# Side-chain choices in an antibody Fv against a Paenibacillus aspartyl protease

The starting design was an antibody Fv whose loops lay across helix, strand and loop residues of an aspartyl protease from Paenibacillus.

Target: MKIDYINGLLQTSITITYKGKSIVIDKLVIDTGASHSLLSADIVSLIDVFFENSDEIVNSYGIGGEESSYRKMFQRVQLGDFEILNFKLDIGALHEHLDIHGLIGLDLLIAANMIIDLNKLAIYPAIIN

Starting design: VH: QVQLVQSGAEVKKPGASVKVSCKASGYSFLGYLIHWVRQAPGQGLEWMGRIEPFFGTTKYAPRLQDRVTMTRDTSTSTVYMELSSLRSEDTAVYYCARGLPLDGMDYWGQGTTVTVSS VL: DVVMTQSPLSLPVTLGQPASISCKSSQSLLNKLGFTYLHWFQQRPGQSPRRLIYKISNRSSGVPDRFSGSGSGTDFTLKISRVEAEDVGVYYCMQESGKTSTFGQGTRLEIK

Predicted structure:
């Protein structure tokens, strides 16, 4: 699938489904330096995703100090033609000035067996023989 | 049972600040927004802003954003609203109210009367 | 800013008769994803407000089915099919967005 190069960042979209509700999330930065994908809490709230006491809390350390996120199970995560069921993604707060809706990290890229083709500005599954 | 218990009435002079507390109990504090809404005597409701307790992130009404600050203490399940540079027009009952994101406010505190007079 | 305008501002109603309250927004409340977050609140005399309806038409727990909400775009309506004495109070619509929320100016319902 085609990816966009906007403001120095590789961006794409995914479709997620939570308890029967679906949303397309755009402005997701492809970040091979991130072990886990992260979705904007503001965006996923549109389909009633919010923190519950049973959710796993994930703490990480960034340049600005310790940051917390929570982990949600999505019924379906769709990246191009790739689909994975019952997949966990992290939910976090993003600074409004960044104008992004999240990060696609190694967890999703590896699960989808993706090649990032910078020449074609595309991602697609590796061919497995 | 869900409860939102606010701090007591306050009398302030113009130019001062006020800090109202809202202590939550009986529910998953981190999962719900806390909104602040005020009502001047004989007037309607005015939305002031809200805080998301898990992240501590805030959004404020543009009219008030230079004077209002909302914070939370997750260890005590308490939200605070501070309004600075008080004017007589800030005399109102101040409510905290919880809600799931984009569902409005399903439980409201008892209100805190703030009186600004010289 | 989104301005919410209610009409009428004062609504005298005979017990047992229907009542209808209009709420109009200065711009469409339908977002890019096809969602609208428009809510209705009731404030009885001397009480804190309570939520009646959320997301246009969903009744809050404990709200009688004589209350209903409808509308789309810029035009929204709260209806009471048969007004009862306990319905006296002020009714507010509110829009909720990712940036700000705003209330209408309120509609005072009275029994005449």
């Amino acid at each position: 699938m085609k990816i966009d190069y906007i403001n120095g960042l590789l961006q794409t979209s995914i479709t997620i489904t939570y308890k029967g509700k679906s949303i397309v999330i755009d402005k997701l930065v492809i970040d091979t330096g991130a072990s886990h994908s992260l979705l904007s809490a503001d965006i996923v709230s549109l389909i009633d995703v919010f923190f519950e006491n049973s959710d796993e809390i994930v703490n990480s350390y960034g340049i600005g100090g310790e940051e917390s996120s929570y982990r949600k199970m999505f019924q379906r995560v769709q990246l191009g033609d790739f689909e994975i069921l019952n997949f966990k993604l992290d939910i976090g707060a993003l600074h409004e000035h960044l104008d992004i809706h999240g990060l696609i990290g190694l967890d999703l890229l590896i699960a989808a067996n993706m090649i990032i083709d910078l020449n074609k500005l595309a991602i697609y599954p590796a061919i497995i023989n | 049972q869900v409860q939102l218990v606010q701090s007591g009435a306050e009398v302030k002079k113009p130019g001062a600040s006020v800090k109202v507390s809202c202590k939550a109990s009986g529910y998953s504090f981190l999962g719900y927004l806390i909104h602040w809404v005020r009502q001047a005597p004989g007037q309607g409701l005015e939305w002031m802003g809200r805080i998301e307790p898990f992240f501590g992130t805030t959004k404020y009404a543009p009219r008030l954003q230079d004077r209002v600050t909302m914070t939370r203490d997750t260890s005590t399940s308490t939200v605070y609203m501070e309004l600075s540079s008080l004017r007589s027009e800030d005399t109102a009952v101040y409510y905290c109210a919880r809600g799931l994101p984009l569902d409005g406010m399903d439980y409201w505190g008892q209100g805190t009367t703030v009186t600004v007079s010289s | 800013d989104v301005v919410m305008t209610q009409s009428p501002l004062s609504l005298p109603v005979t017990l047992g008769q229907p009542a209808s309250i209009s709420c109009k927004s200065s711009q469409s409340l339908l977002n890019k994803l096809g969602f609208t977050y428009l809510h209705w609140f009731q404030q009885r005399p001397g009480q804190s407000p309570r939520r009646l309806i959320y997301k246009i038409s969903n009744r809050s727990s404990g709200v009688p089915d004589r209350f209903s909400g409808s509308g789309s775009g810029t035009d929204f309506t709260l209806k009471i099919s048969r007004v009862e004495a306990e319905d006296v109070g002020v009714y507010y619509c509110m829009q909720e967005s990712g940036k700000t929320s705003t209330f209408g100016q309120g509609t005072r319902l009275e029994i005449k």

All structures and outcomes here were computed, and none was measured. Binder residues carry H: or L: for the heavy or light chain, and target residues have no prefix. Numbering is sequential along each chain rather than by an antibody scheme.

In CDR-H2, H:F54 and H:F55 both lay against target Y70, while H:K59 formed salt bridges with D42 and E96. CDR-H1 placed H:L30 on F51 and hydrogen-bonded to N53 through H:S28. CDR-H3 covered S45, L46 and F50. The light chain met I23 and L46, and paired L:K55 with D48. This design was the first running best.

## The heavy-chain loops and their light-chain neighbours

Design 1, the H:F55D variant, was dropped, with far worse predicted binding. The phenylalanine had rested against A41, Y70, G92 and A93. A short, charged aspartate probably could not cover this largely nonpolar patch and would be costly to strip of water there.

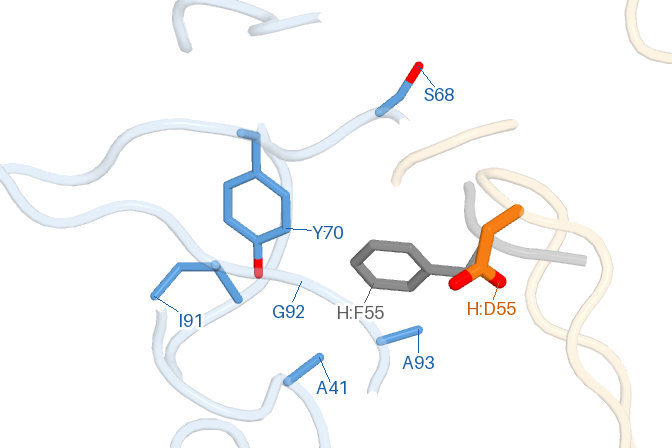
H:F55D is laid onto the earlier pose near A41, Y70, G92 and A93, with the old side chain gray, the new one orange and target residues blue. Dashes in these pictures mark polar contacts in a single prediction; some don't hold up in repeat predictions, and the text doesn't count them.

Design 2, H:F54D/L:L33F, seemed to hurt predicted binding badly. H:F54 had spanned F51, I57, S68, S69 and Y70, and L:L33 had touched I23 and L46. The variant could not be placed reliably on the target. Trading a broadly engaged ring for a charge was a plausible cause, although the two substitutions were not separated.

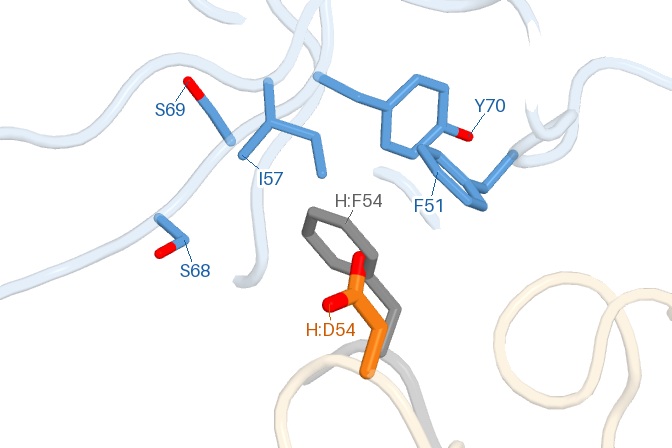
H:F54D is overlaid on the earlier pose among F51, I57, S68, S69 and Y70.

In design 3, H:F55L was predicted to be highly detrimental relative to the running best. Leucine kept the position hydrophobic, yet no dependable binding arrangement emerged. Hydrophobicity alone thus appeared insufficient at the Y70 patch, which may need the reach and flat face of a ring.

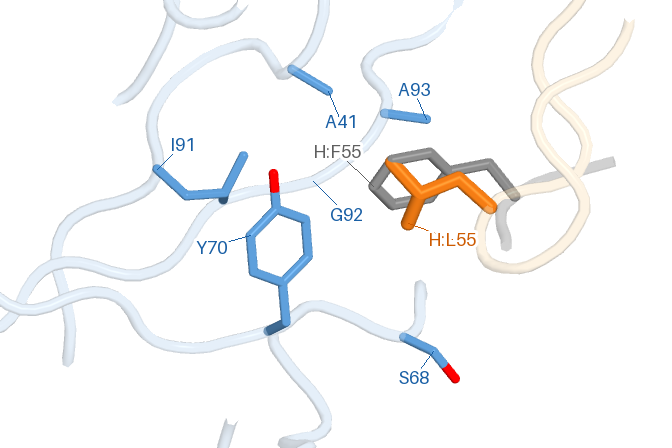
H:F55L is shown with A41, Y70, G92 and A93.

Upon H:L30D/H:G31F in design 4, the complex was expected to form far less readily. H:L30 had leaned on F51, and H:G31 had grazed F50 and F51. The new contacts were uncertain. Either a charge beside the F51 ring or bulk in place of glycine could have spoiled the fit.

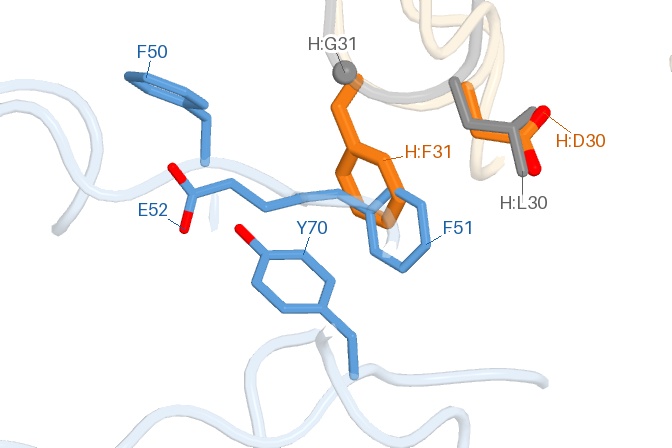
H:L30D/H:G31F is superimposed on the earlier pose near F50, F51, E52 and Y70.

With H:R50A/H:F55I, design 5 gave a much less stable modelled complex. H:R50 had only brushed D42, whereas H:F55 had been well packed. A branched isoleucine might have fitted the ring's site as poorly as leucine did, but loss of the arginine could also have contributed.

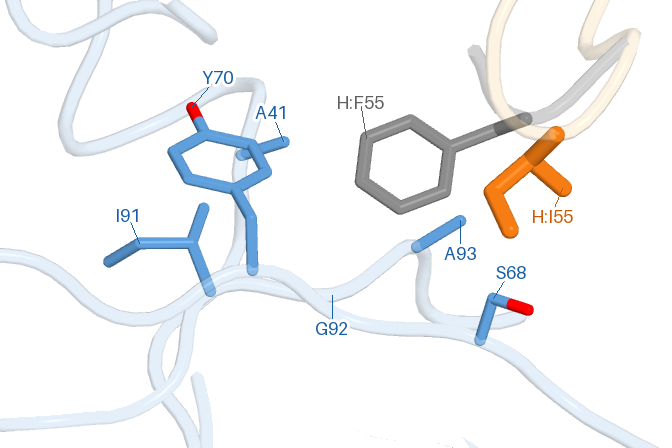
H:F55I is laid onto the earlier pose beside A41, Y70, G92 and A93.

Design 6, the H:P101L variant, was discarded because its computed binding was far worse. Proline had sat against S45 and F50, and the leucine variant had no well-defined placement. Proline is compact and restricts the backbone, so it may have both fitted this spot and held CDR-H3 in shape.

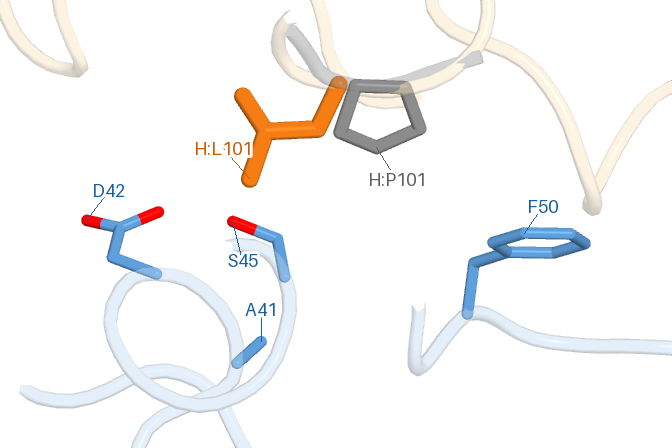
H:P101L is overlaid on the earlier pose near A41, D42, S45 and F50.

Design 7, H:F54Y/L:Y37R, appeared to harm predicted binding severely. It added a hydroxyl to the ring beside F51 and I57, and replaced the ring on L46 with a charged side chain. Both substitutions brought polarity to hydrophobic contacts, and neither could be blamed alone.

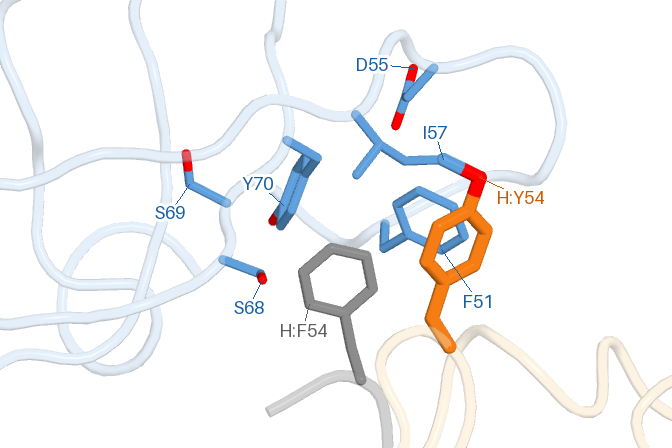
H:F54Y is shown among F51, I57, S68, S69 and Y70.

In design 8, H:P101L/L:Y37G was computed to be strongly unfavorable for binding. Glycine removed the side chain that had met L46. Since H:P101L had already caused a large loss by itself, the result said little about the light-chain position.

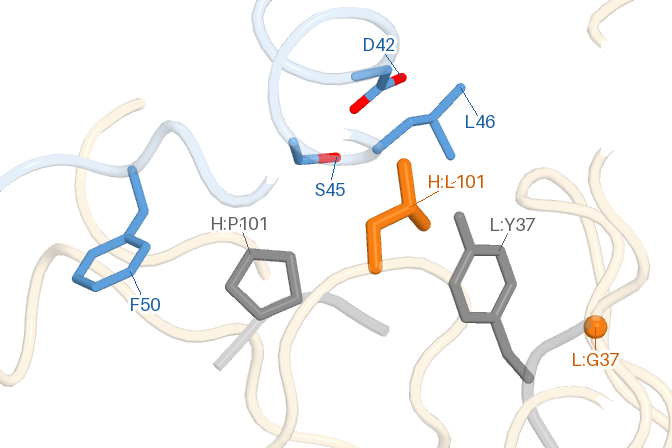
H:P101L/L:Y37G is shown with D42, S45, L46 and F50.

After H:F55I/L:L33R in design 9, the complex was predicted to form much less easily. The ring on the Y70 patch was again removed, and a charge replaced the leucine beside I23 and L46. Poorer nonpolar packing at either site was a reasonable inference, though there was no trustworthy structure to confirm it.

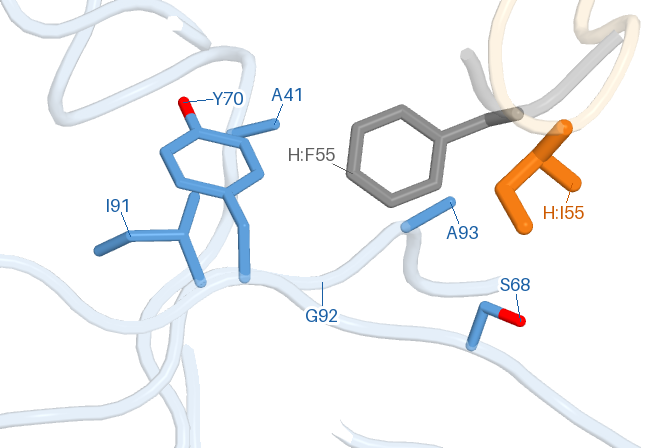
H:F55I is superimposed on the earlier pose near A41, Y70, G92 and A93.

Once the binder acquired H:L100I/L:F35Y in design 10, the modelled complex was far less stable. H:L100 had rested on F50, and L:F35 had lightly touched L46 and I47. Moving a branch point and adding a hydroxyl are modest changes, and these contacts did not explain so large a loss. The starting design remained the running best.

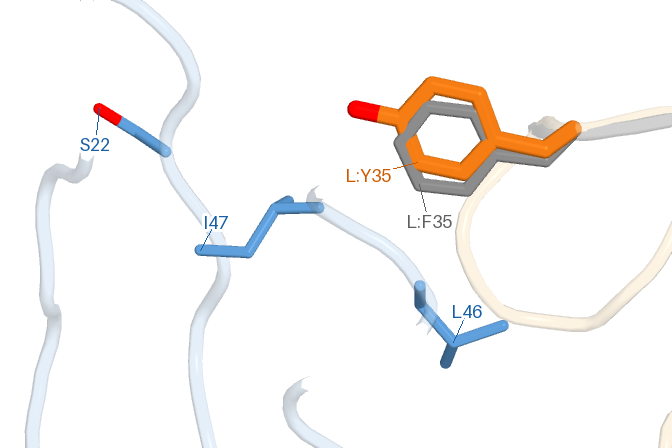
L:F35Y is laid onto the earlier pose beside S22, L46 and I47.

## The surface around L46, D48 and F50

Design 11, the L:Y37F variant, was kept for its better predicted binding and became the running best. The ring met L46 before and after, while H:F54 lost its contact with S68. Removing the hydroxyl probably spared the cost of placing a polar group near leucine while preserving the packing.

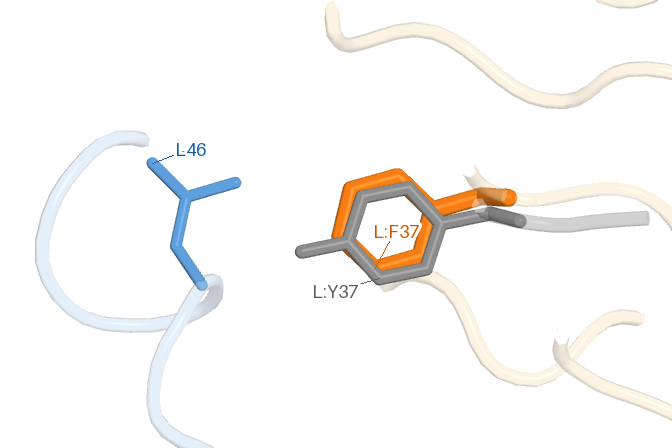
L:Y37F is shown against L46.

Design 12, H:D103Y, seemed to help predicted binding greatly and was carried forward with L:Y37F. The aspartate had stood close to another negative charge, D48. Tyrosine instead hydrogen-bonded to D48 and lay against both D48 and F50, so it likely relieved repulsion while adding useful contact. Elsewhere, L:K55 no longer approached the similarly charged K21.

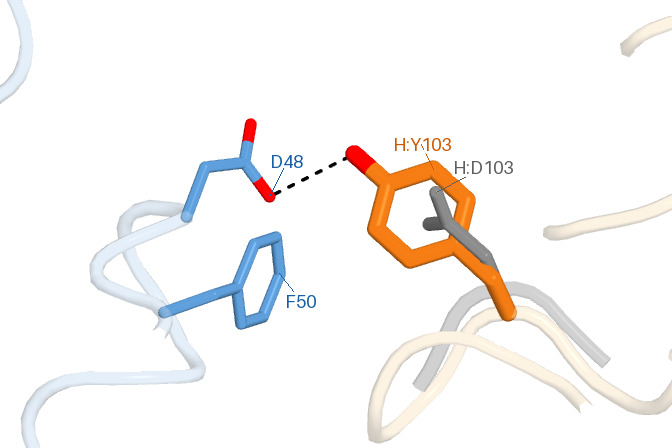
H:D103Y is shown with D48 and F50.

In design 13, H:R50W/H:L100W was expected to be very damaging to binding relative to the running best. H:R50 had made no consistent target contact in design 12, and H:L100 had touched F50. The variant found no reliable placement. Either large indole could have crowded the interface or disturbed the binder's own loops.

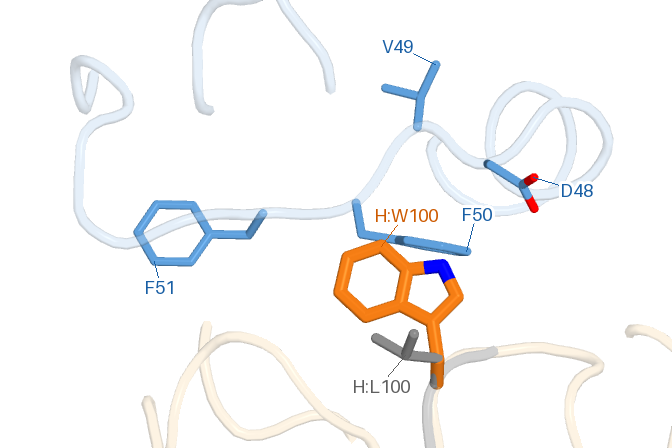
H:L100W is overlaid on the earlier pose near D48, V49, F50 and F51.

## The light-chain loops at I23 and the D42 helix

Upon L:L33Y/L:G98I in design 14, the complex was predicted to form more readily, and both substitutions joined the running best. L:L33 had by then only skimmed I23 and L46, whereas tyrosine packed against I23, I43 and L46. L:G98 had lacked a steady contact, but isoleucine reached D42 and L46.

Salt bridges also appeared from H:R50 to D42 and from L:K32 to D26, and H:P101 regained contact with S45. The larger side chains plausibly filled open space along the helix, although their individual contributions were unknown.

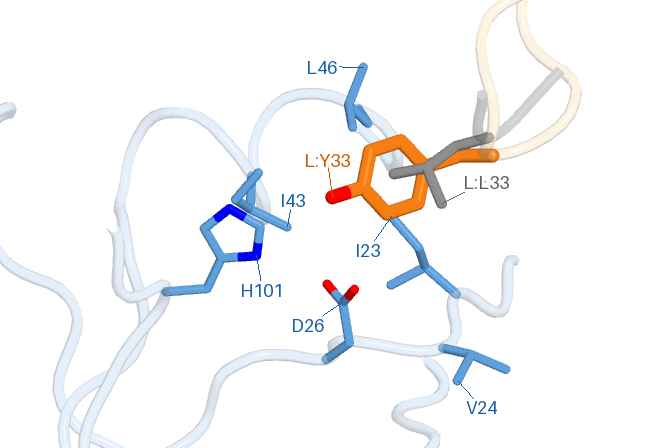
L:L33Y is shown with I23, D26, I43 and L46.

## Contacts at F50, F51 and L46

With H:L100A, design 15 gave a complex computed to be about as stable as before, and the running best retained leucine. Alanine still touched F50, suggesting that the outer part of leucine contributed little. Tolerance of a smaller residue did not establish that there was room for a larger or differently branched one.

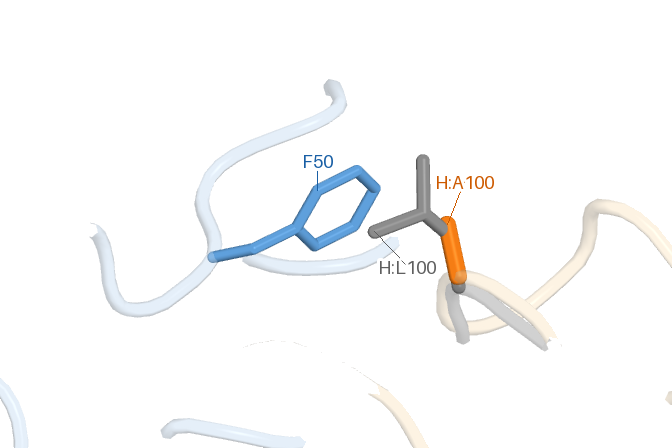
H:L100A is shown beside F50.

Design 16, the H:G31N/L:F37W variant, was set aside with worse predicted binding. Glycine had grazed F51, and asparagine made only glancing contacts with F51, E52 and N53. Tryptophan still met L46, but L:F35 lost its packing there, and the H:F54 contact with S68, which had returned in the running best, also disappeared. The larger ring may have displaced its neighbour, although an effect of H:G31N could not be excluded.

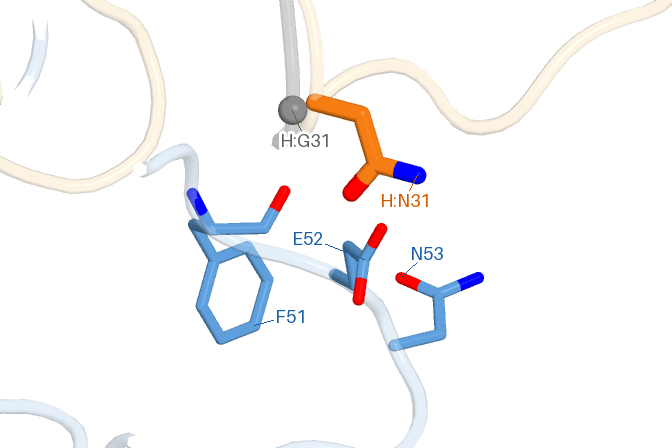
H:G31N is shown near F51, E52 and N53.

## The whole interface

The overall best was design 14, carrying H:D103Y/L:L33Y/L:Y37F/L:G98I. Its interface was modelled with confidence, and its predicted binding was far better than that of the start.

Final design: VH: QVQLVQSGAEVKKPGASVKVSCKASGYSFLGYLIHWVRQAPGQGLEWMGRIEPFFGTTKYAPRLQDRVTMTRDTSTSTVYMELSSLRSEDTAVYYCARGLPLYGMDYWGQGTTVTVSS VL: DVVMTQSPLSLPVTLGQPASISCKSSQSLLNKYGFTFLHWFQQRPGQSPRRLIYKISNRSSGVPDRFSGSGSGTDFTLKISRVEAEDVGVYYCMQESIKTSTFGQGTRLEIK

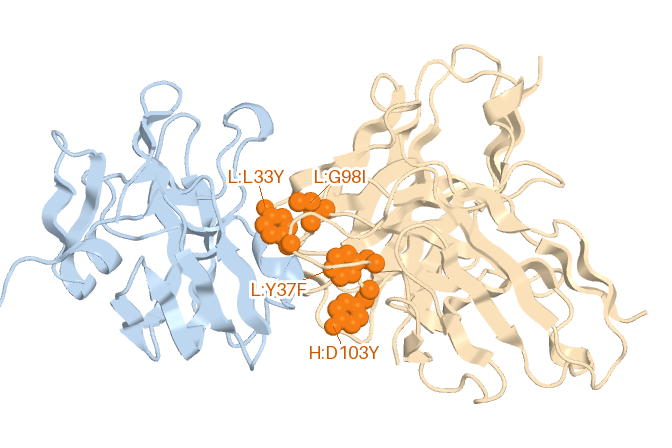
The final complex is shown with the target pale blue, the binder pale orange and the side chains that differ from the start as orange spheres.

On the heavy chain, the predictions favored phenylalanine at H:55 against the Y70 patch, proline at H:101 against S45 and F50, and tyrosine at H:103 beside D48 and F50. Each preference rested on single substitutions. Phenylalanine at H:54 and leucine at H:30 covered F51, but were tested only in combinations. H:100 accepted either leucine or alanine.

On the light chain, the predictions favored hydrophobic packing around L46, with phenylalanine rather than tyrosine at L:37 and, as a pair, tyrosine at L:33 and isoleucine at L:98. Around these contacts, the basic residues H:R50, H:K59, L:K32 and L:K55 complemented the target's acidic side chains.

The clearest choices to avoid were an acid facing D48, loss of the H:55 ring and leucine in place of the H:101 proline. More tentatively, the paired substitutions argued against charges on the hydrophobic patches and against added bulk at H:31, H:50, H:100 or L:37.